# Side-chain replacements in a minibinder against a GreA/GreB family elongation factor

The surface covered by the binder was a patch of strands, loops and short helical segments on a GreA/GreB family elongation factor from Paenibacillus. It presented a mixture of aromatic, aliphatic, polar and acidic side chains.

Target sequence: MNLITAPHLYQQFLQNQMEILASDNIDAYIPPNSKERIELIQLVEDYRNELERLLPLAENELAAVALIGSTLTLTYLHYQTTDTFQIVFPEEDNLGDGRISFLSPAGRRLLFAKQGDIIVIPMPSGSIEVRVETIQIALPISGKAEAQIG

Starting binder sequence: EDERERIRIFREFEEIVFRQHESFRANGDRDDEFRELFEEAYLYFRSLARRRIRNGKIDRDEAREIIKAFIRKGFRDNRFR

Folding the sequences together gives this model.
Amino acid sequence: MNLITAPHLYQQFLQNQMEILASDNIDAYIPPNSKERIELIQLVEDYRNELERLLPLAENELAAVALIGSTLTLTYLHYQTTDTFQIVFPEEDNLGDGRISFLSPAGRRLLFAKQGDIIVIPMPSGSIEVRVETIQIALPISGKAEAQIG
Amino acid sequence: EDERERIRIFREFEEIVFRQHESFRANGDRDDEFRELFEEAYLYFRSLARRRIRNGKIDRDEAREIIKAFIRKGFRDNRFR
Repeated sequence: MNLITAPHLYQQFLQNQMEILASDNIDAYIPPNSKERIELIQLVEDYRNELERLLPLAENELAAVALIGSTLTLTYLHYQTTDTFQIVFPEEDNLGDGRISFLSPAGRRLLFAKQGDIIVIPMPSGSIEVRVETIQIALPISGKAEAQIG
Repeated sequence: EDERERIRIFREFEEIVFRQHESFRANGDRDDEFRELFEEAYLYFRSLARRRIRNGKIDRDEAREIIKAFIRKGFRDNRFR
């Protein structure tokens, strides 16, 4: 394996996500009989369009935006306590472990969040305000703390 | 004192949960499935919270974990479609 610089790694990550989310692969994530199918297809298309807009940006700008795969630390403003979530694909959803599907109502509100943002997340009887404290993403090739050596 | 602060924190949490529950019931139900899931989550966390207070031992970290569990449960049960 050859050495990969950080800028190319982010762009490869984004390009791979756009391929996984291509329109001919939608049924892997959105069941054909879903009540929200049209809305979820539009969400995926909007996300892919935003990935295309992100591709030419500098790595530090890319790392500052929450994507599928990002781990966010949030403060629940009313309770002054923190929680941590990773935005994941639906098959990886496990809120007990803090993994939340990007298709869920809460997960979609976290997409493209930036540090310092205040986001209103819907709850069964209202909403809750959170502040984004940190955003991190472990790229598939190297992981967070791994070296990249050919 | 630590016990009084823990009771105050927990009562604030319980009041918020009660207010959200009462607001939902008073304003009607936009989705029967959504309301049913919320009522289950509400009853679950209310029962857990009262057991912890009845035992006389709940510190600030435990109250925060109960709050986080309730919020996470709400995120899972908040499926609009």

All structures were predicted, and each verdict on binding came from evaluating a modelled interface rather than from measurement. The 81-residue helical minibinder initially had no reliable placement on the target. Each mutant was made from, and compared with, the best design up to that point, called the parent. Replacements always refer to the binder, and target residues are identified as such.

## 1. F38V/R64H/K68L/F75R

F38V/R64H/K68L/F75R ranked worse than the starting design. It removed aromatic rings from helices 2 and 3 and redistributed charge along helix 3. Neither design could be placed reliably, so contacts offered no explanation.

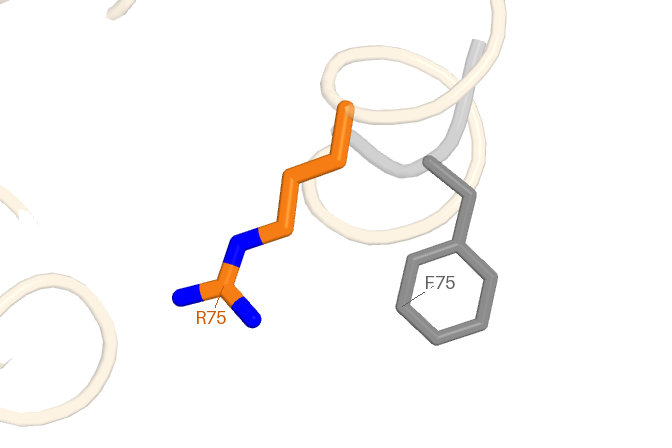
F75R is shown with the old binder laid onto the new pose, the old side chain gray and the new orange; target residues, blue in close-ups, are too distant to appear. The close-ups each come from a single predicted structure, whose polar contacts are dashed; the text follows the consensus of the predictions, so the two can differ.

## 2. R81N

R81N left predicted binding essentially unchanged. A neutral amide replaced the arginine in the terminal loop, but the binder's position remained uncertain, and the starting design stayed the parent.

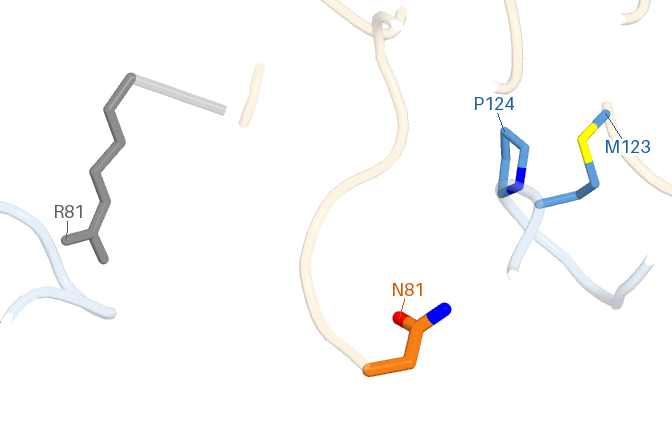
R81N is shown with target M123 and P124, the old binder laid onto the new pose.

## 3. I16T/R72M

The calculation disfavored I16T/R72M. Helix 1 became more polar and helix 3 lost a positive charge, but without a dependable complex the decline could not be traced to either change.

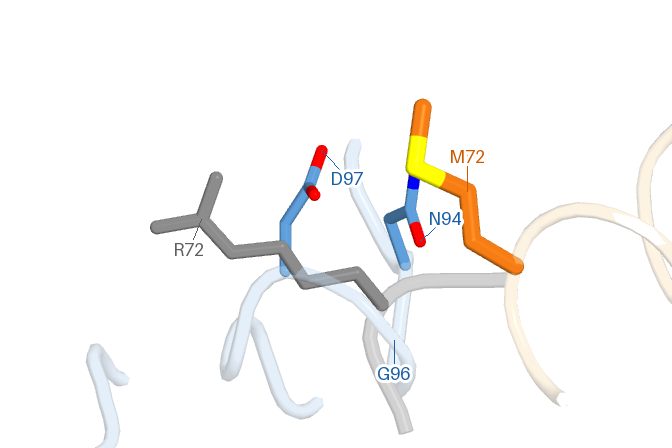
R72M is shown with target N94, G96 and D97, the old binder superimposed on the new pose.

## 4. E3D/F24L/N78M

E3D/F24L/N78M ranked better and became the parent. The binder now adopted a defined pose, with M78 of helix 3 nestled against target P105, P122, M123 and P124. On helix 1, L24 only grazed target P124 and S125, and D3 made no lasting contact. Flexible, nonpolar methionine plausibly suited that proline-rich patch better than asparagine did, although its contribution was not isolated.

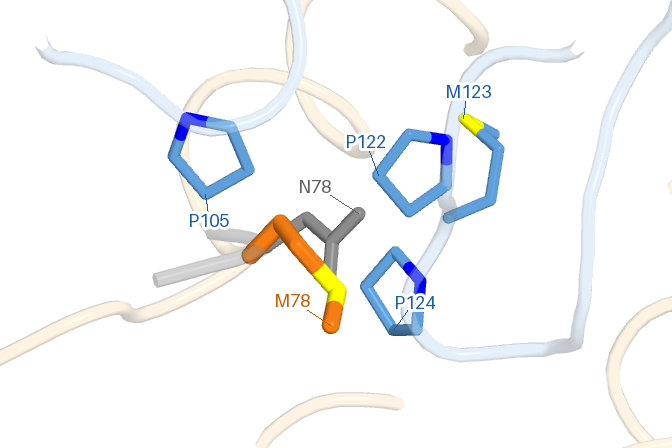
N78M is shown with target P105, P122, M123 and P124.

## 5. R64K/F75L

Predicted binding was weaker for R64K/F75L. In the parent's helix 3, R64 rested on target T81, and F75 lay among target Y76, F85, A106, I121, M123 and I128. The mutant had no reliable pose. This particular parent may have depended on the ring's broad contact, but the two replacements could not be separated.

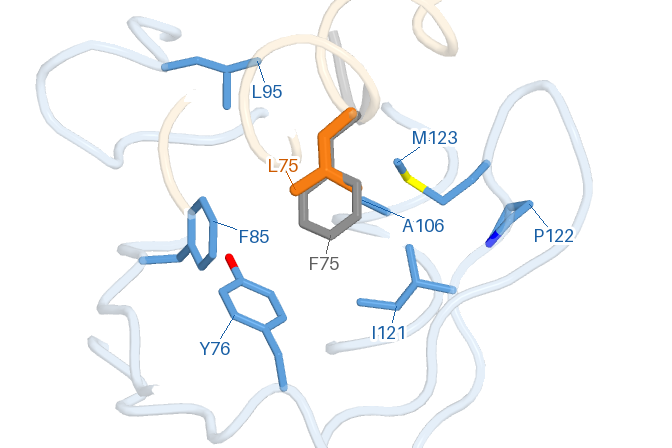
F75L is shown with target residues including Y76, F85, I121 and M123.

## 6. Q20V/R64K/F80N

Q20V/R64K/F80N ranked about level with the parent and was not kept. K64 touched target T81 as arginine had, while V20 gave up contact with target S125 and N80 lost a glancing contact with target P105. The pose shifted, separating binder I16 from target Y79 and binder F75 from target Y76. These losses did not explain the unchanged ranking.

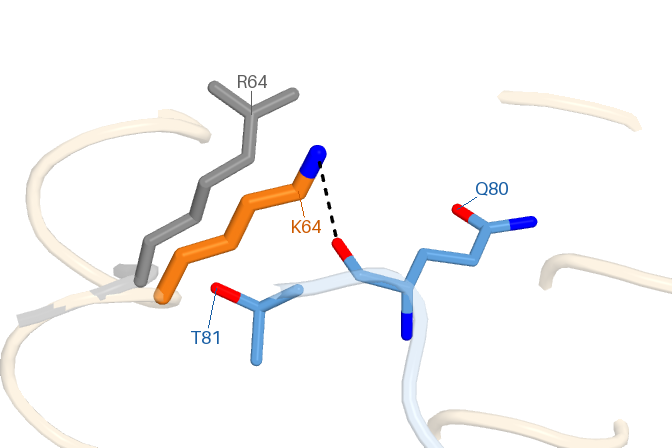
R64K is shown beside target Q80 and T81.

## 7. K68M/I71T/F75I/R76Y

K68M/I71T/F75I/R76Y was strongly disfavored by the calculation. All four positions had faced the target from helix 3: K68 met target D83, I71 met target Y76, Y79 and I128, F75 occupied the neighboring hydrophobic patch, and R76 met target L95. The mutant could not be placed with confidence. Removing positive charges while introducing a polar threonine and a smaller side chain at 75 probably disturbed too much of this face.

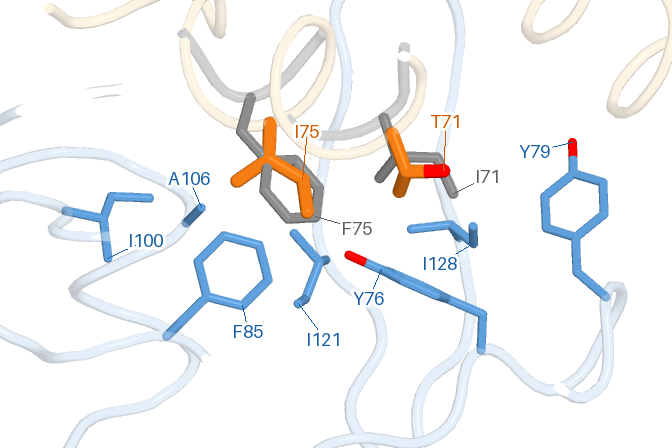
F75I and I71T are shown with target residues including Y76, Y79, F85 and I128.

## 8. I7R/E39K

Predicted affinity was lower for I7R/E39K. Neither I7 on helix 1 nor E39 on helix 2 had consistently touched the target, yet the pose became uncertain. The contacts gave no explanation, though an indirect effect on the binder's fold or charge was possible.

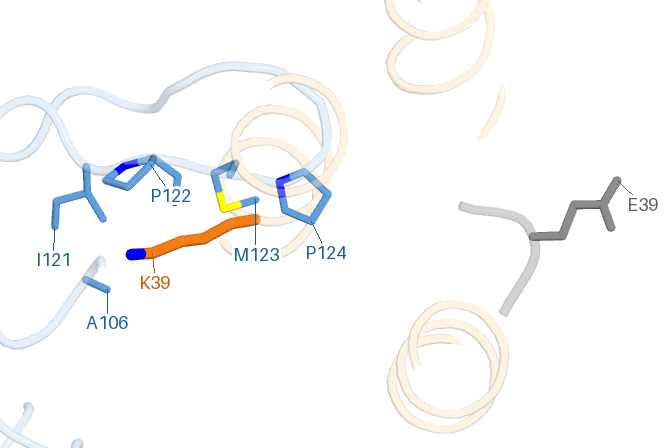
E39K is shown with target A106 and I121 through P124, the mutant laid onto the parent's pose.

## 9. F38Y/D77I

The calculation favored F38Y/D77I, and both replacements were carried forward. On helix 2, Y38 reached target P124, whereas phenylalanine had made no steady contact. On helix 3, I77 settled against the same proline, which aspartate had merely brushed. Proline pairs well with aromatic and aliphatic groups, so either replacement, or both, could have helped by covering its ring.

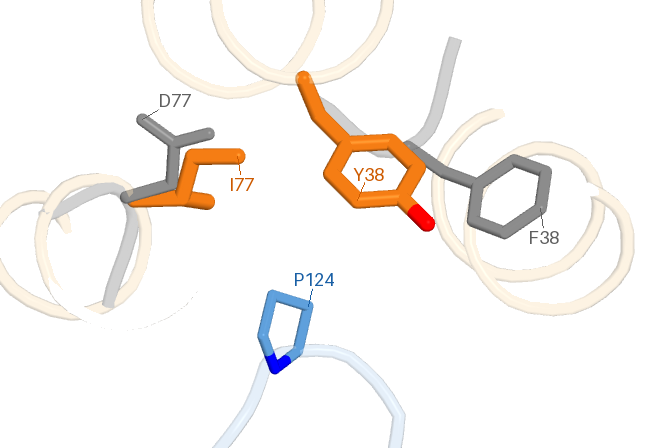
F38Y and D77I are shown with target P124.

## 10. R72L

R72L ranked worse. From helix 3, R72 had formed a salt bridge with target D83, hydrogen-bonded to the backbone of target T84, L95 and G96, and leaned on target F85. Leucine kept only the nonpolar contact, and the hydrogen bond from binder Q20 to target S125 also disappeared. This lone replacement suggested that the site called for arginine's charged, hydrogen-donating tip as well as its hydrocarbon stem.

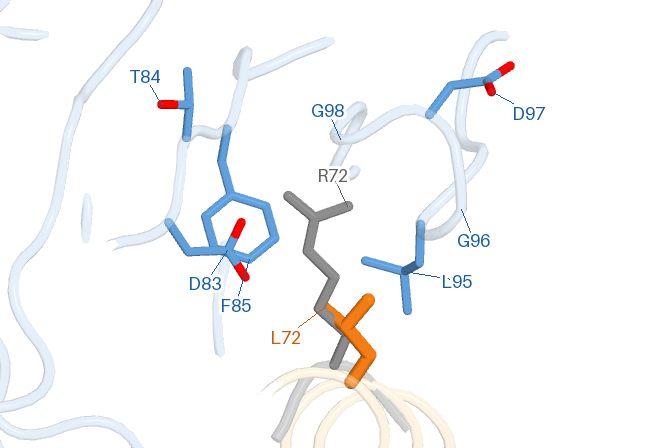
R72L is shown with target D83 through F85 and L95 through G98.

## 11. Q20H/I71V

Q20H/I71V made no appreciable difference to predicted affinity, and the parent was retained. H20 preserved glutamine's hydrogen bond and packing with target S125. V71, one carbon smaller than isoleucine, still reached target Y76, Y79 and I128. Each new side chain apparently did the job of the old one.

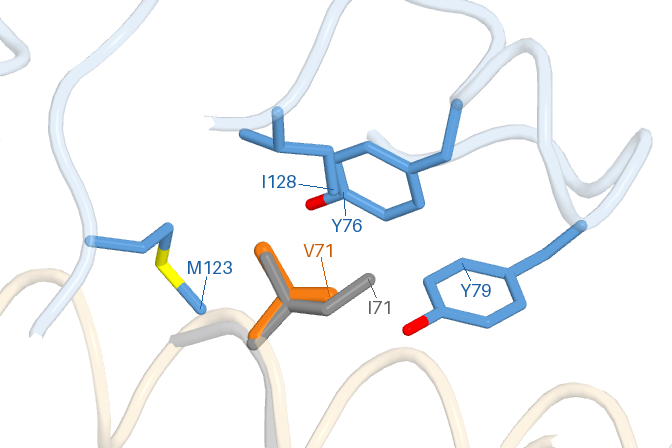
I71V is shown with target Y76, Y79, M123 and I128.

## 12. I71M

I71M ranked about the same as the parent and was not adopted. Methionine stayed against target Y76 and Y79 but exchanged target I128 for M123, while binder R79 gained contact with target L95. Together with the valine result, this suggested some latitude for nonpolar side chains of moderate size at position 71.

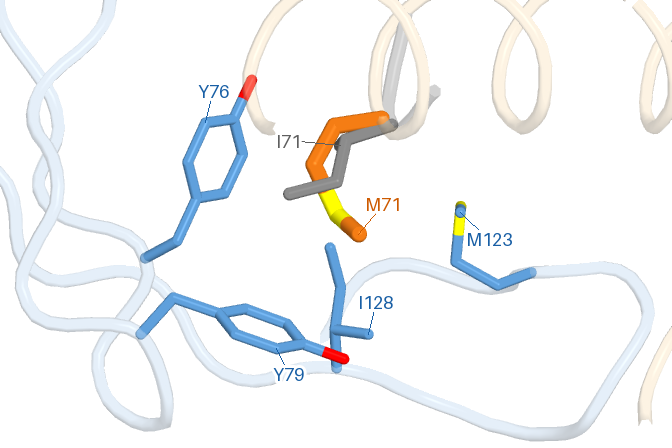
I71M is shown among target Y76, Y79, M123 and I128.

## 13. R35F/E36R/K68R/F75L

Predicted binding was stronger for R35F/E36R/K68R/F75L, which became the parent. Positions 35 and 36 on helix 2 made no steady target contact before or after. R68 kept lysine's contact with target D83, added packing against target T81 and hydrogen-bonded to the backbone of target T82. L75 retained target F85 and M123 but no longer reached target A106, I121 or I128. Elsewhere, binder I9 met target Y79 and Q80.

Arginine's reach and hydrogen bonding may have offset the smaller footprint at 75, although no replacement was isolated. F75L had also appeared in the disfavored mutant 5, showing why a group's outcome cannot be assigned to each member.

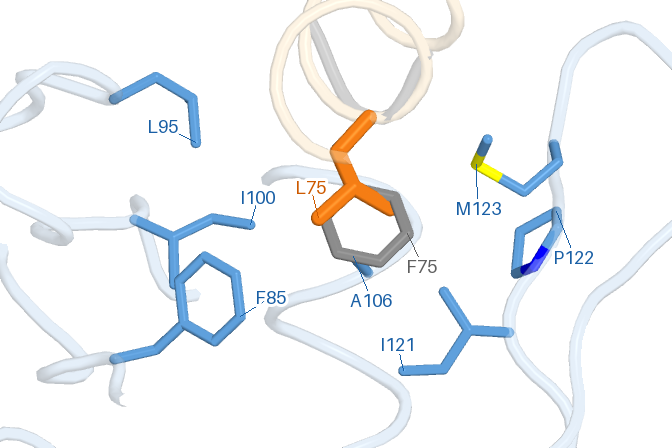
F75L is shown with target residues including F85, A106, I121 and M123.

## 14. R64N

R64N ranked far better and was carried forward. Asparagine rested on target T81 just as arginine had, so the local contact did not explain the gain. On helix 1, however, binder E5 gained a hydrogen bond to target Q80, and binder R6 gained one to the backbone of target Y79. Binder R68 ceased packing against target T81. The shorter, neutral side chain may have allowed helix 1 to settle against this edge of the site.

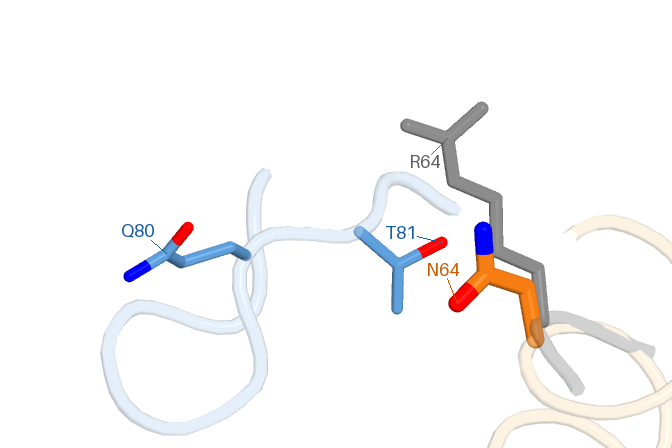
R64N is shown beside target Q80 and T81.

## 15. Q20G/Y42F/I67L

Predicted affinity was far lower for Q20G/Y42F/I67L. Glycine erased Q20's packing against target P124 and S125 and its hydrogen bond to that proline's backbone. Position 42 on helix 2 still made no steady contact, and position 67 on helix 3 stayed against target Y79. Binder N64 gained a hydrogen bond to target T81, but binder E5 and R6 lost theirs, and I9 parted from target Q80. Since valine at 20 had lost contact without an evident penalty in mutant 6, glycine's tendency to destabilize helices, or altered packing from the other replacements, may have mattered more.

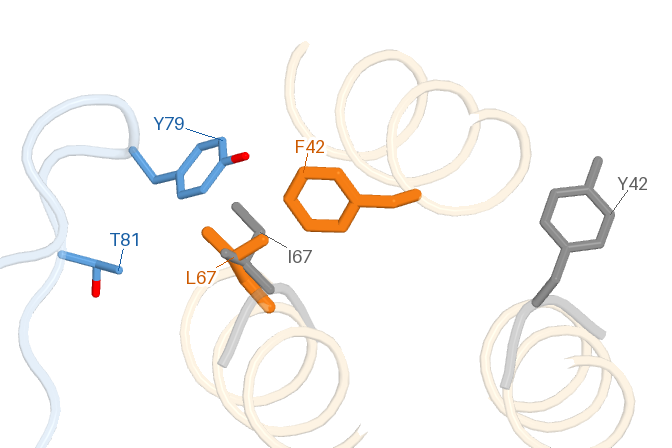
I67L and Y42F are shown with target Y79 and T81.

## 16. I67F/R68I

The calculation strongly disfavored I67F/R68I. F67 extended its contact from target Y79 to target Y76 and T81 as well. I68 still touched target D83 but could not make arginine's hydrogen bonds to target T81 and the T82 backbone. Binder E5 and I9 lost their contacts with target Q80, and binder I16 left target Y79. The bulky ring may have displaced helix 1, compounding the loss of polar contacts.

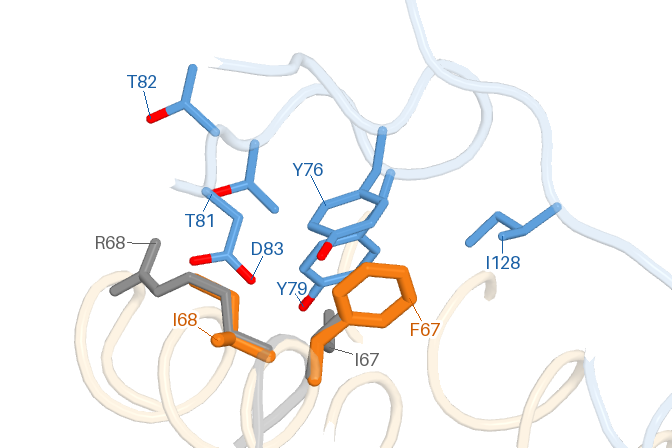
R68I and I67F are shown with target residues including Y76, Y79 and T81 through D83.

## 17. I67V/R72I/G74H/M78K

Predicted binding was far weaker for I67V/R72I/G74H/M78K, and no dependable pose remained. Along helix 3, the replacements shortened a side chain touching target Y79, removed the arginine paired with target D83, added bulk where glycine had skimmed target M123 and P124, and put a charge where M78 had met nonpolar residues. Mutant 10 made the loss of R72 a likely contributor, though any of the others could have added to the decline.

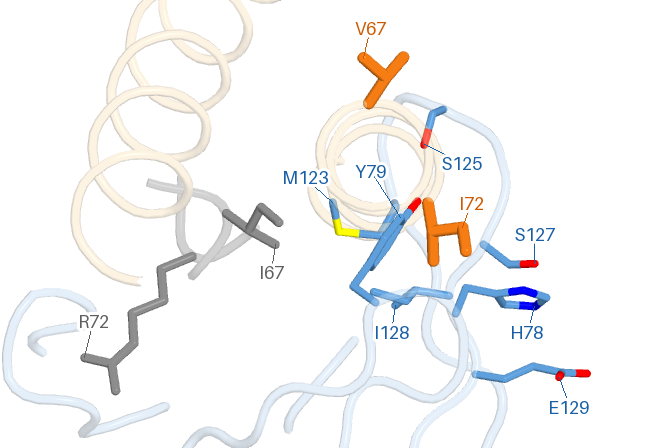
R72I and I67V are shown with target residues including H78, Y79, M123 and I128, the mutant laid onto the parent's pose.

## 18. I71Y/L75V

I71Y/L75V ranked far worse, and its position on the target was unresolved. I71 had fitted among target Y76, Y79, M123 and I128, with L75 against target F85 and M123. Tyrosine may have been too large or polar for a site that accepted valine and methionine. At 75, valine was shorter than leucine and less suited to a helix, which may also have contributed.

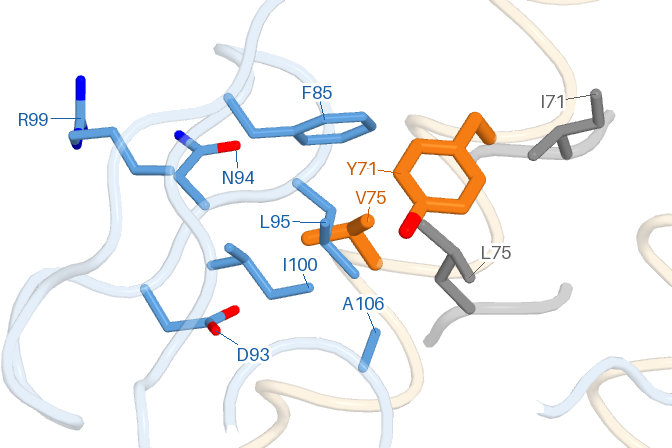
I71Y and L75V are shown with target residues including F85, L95, I100 and A106, the mutant superimposed on the parent's pose.

## The final design and the target's preferences

The best design was mutant 14, which ranked far better than the start and had a confidently predicted interface. It carried E3D/F24L/R35F/E36R/F38Y/R64N/K68R/F75L/D77I/N78M.

Final binder sequence: EDDRERIRIFREFEEIVFRQHESLRANGDRDDEFFRLYEEAYLYFRSLARRRIRNGKIDRDEANEIIRAFIRKGLRIMRFR

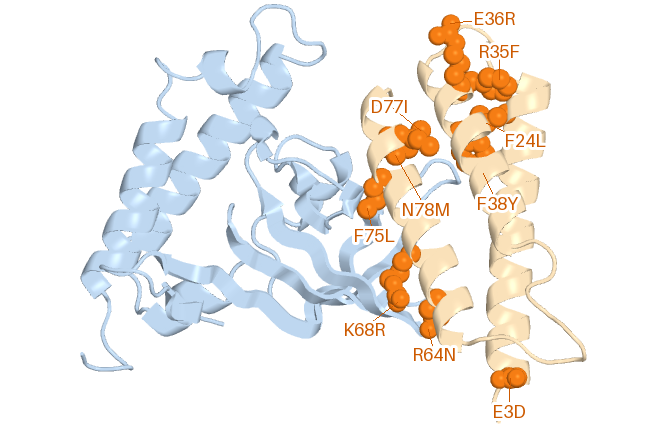
The whole final complex is shown with the target pale blue, the binder pale orange and the side chains that differ from the start as orange spheres.

The predictions favored an interface built around binder helix 3. Its nonpolar part used a medium-sized aliphatic residue at 71 against target Y76 and Y79, leucine or phenylalanine at 75 (depending on context) against target F85 and M123, and methionine at 78 among the target's prolines. Tyrosine at 38 and isoleucine at 77, favored as a pair, covered target P124.

Among polar residues, single replacements gave the clearest support to arginine at 72, which engaged target D83 and nearby backbone, and to asparagine over arginine at 64. Arginine at 68 supplied further hydrogen bonds, and binder R79 paired with target D93. Helix 1 completed the modelled interface, with E5, R6, I9, F13 and I16 along target Y79 and Q80, and glutamine or histidine at 20 beside target S125.

The predictions argued against trading R72 for a hydrophobic residue. More tentatively, because these changes came in groups, they disfavored glycine at 20, an aromatic ring at 67, a nonpolar residue at 68, threonine or tyrosine at 71, beta-branched residues at 75 and lysine at 78.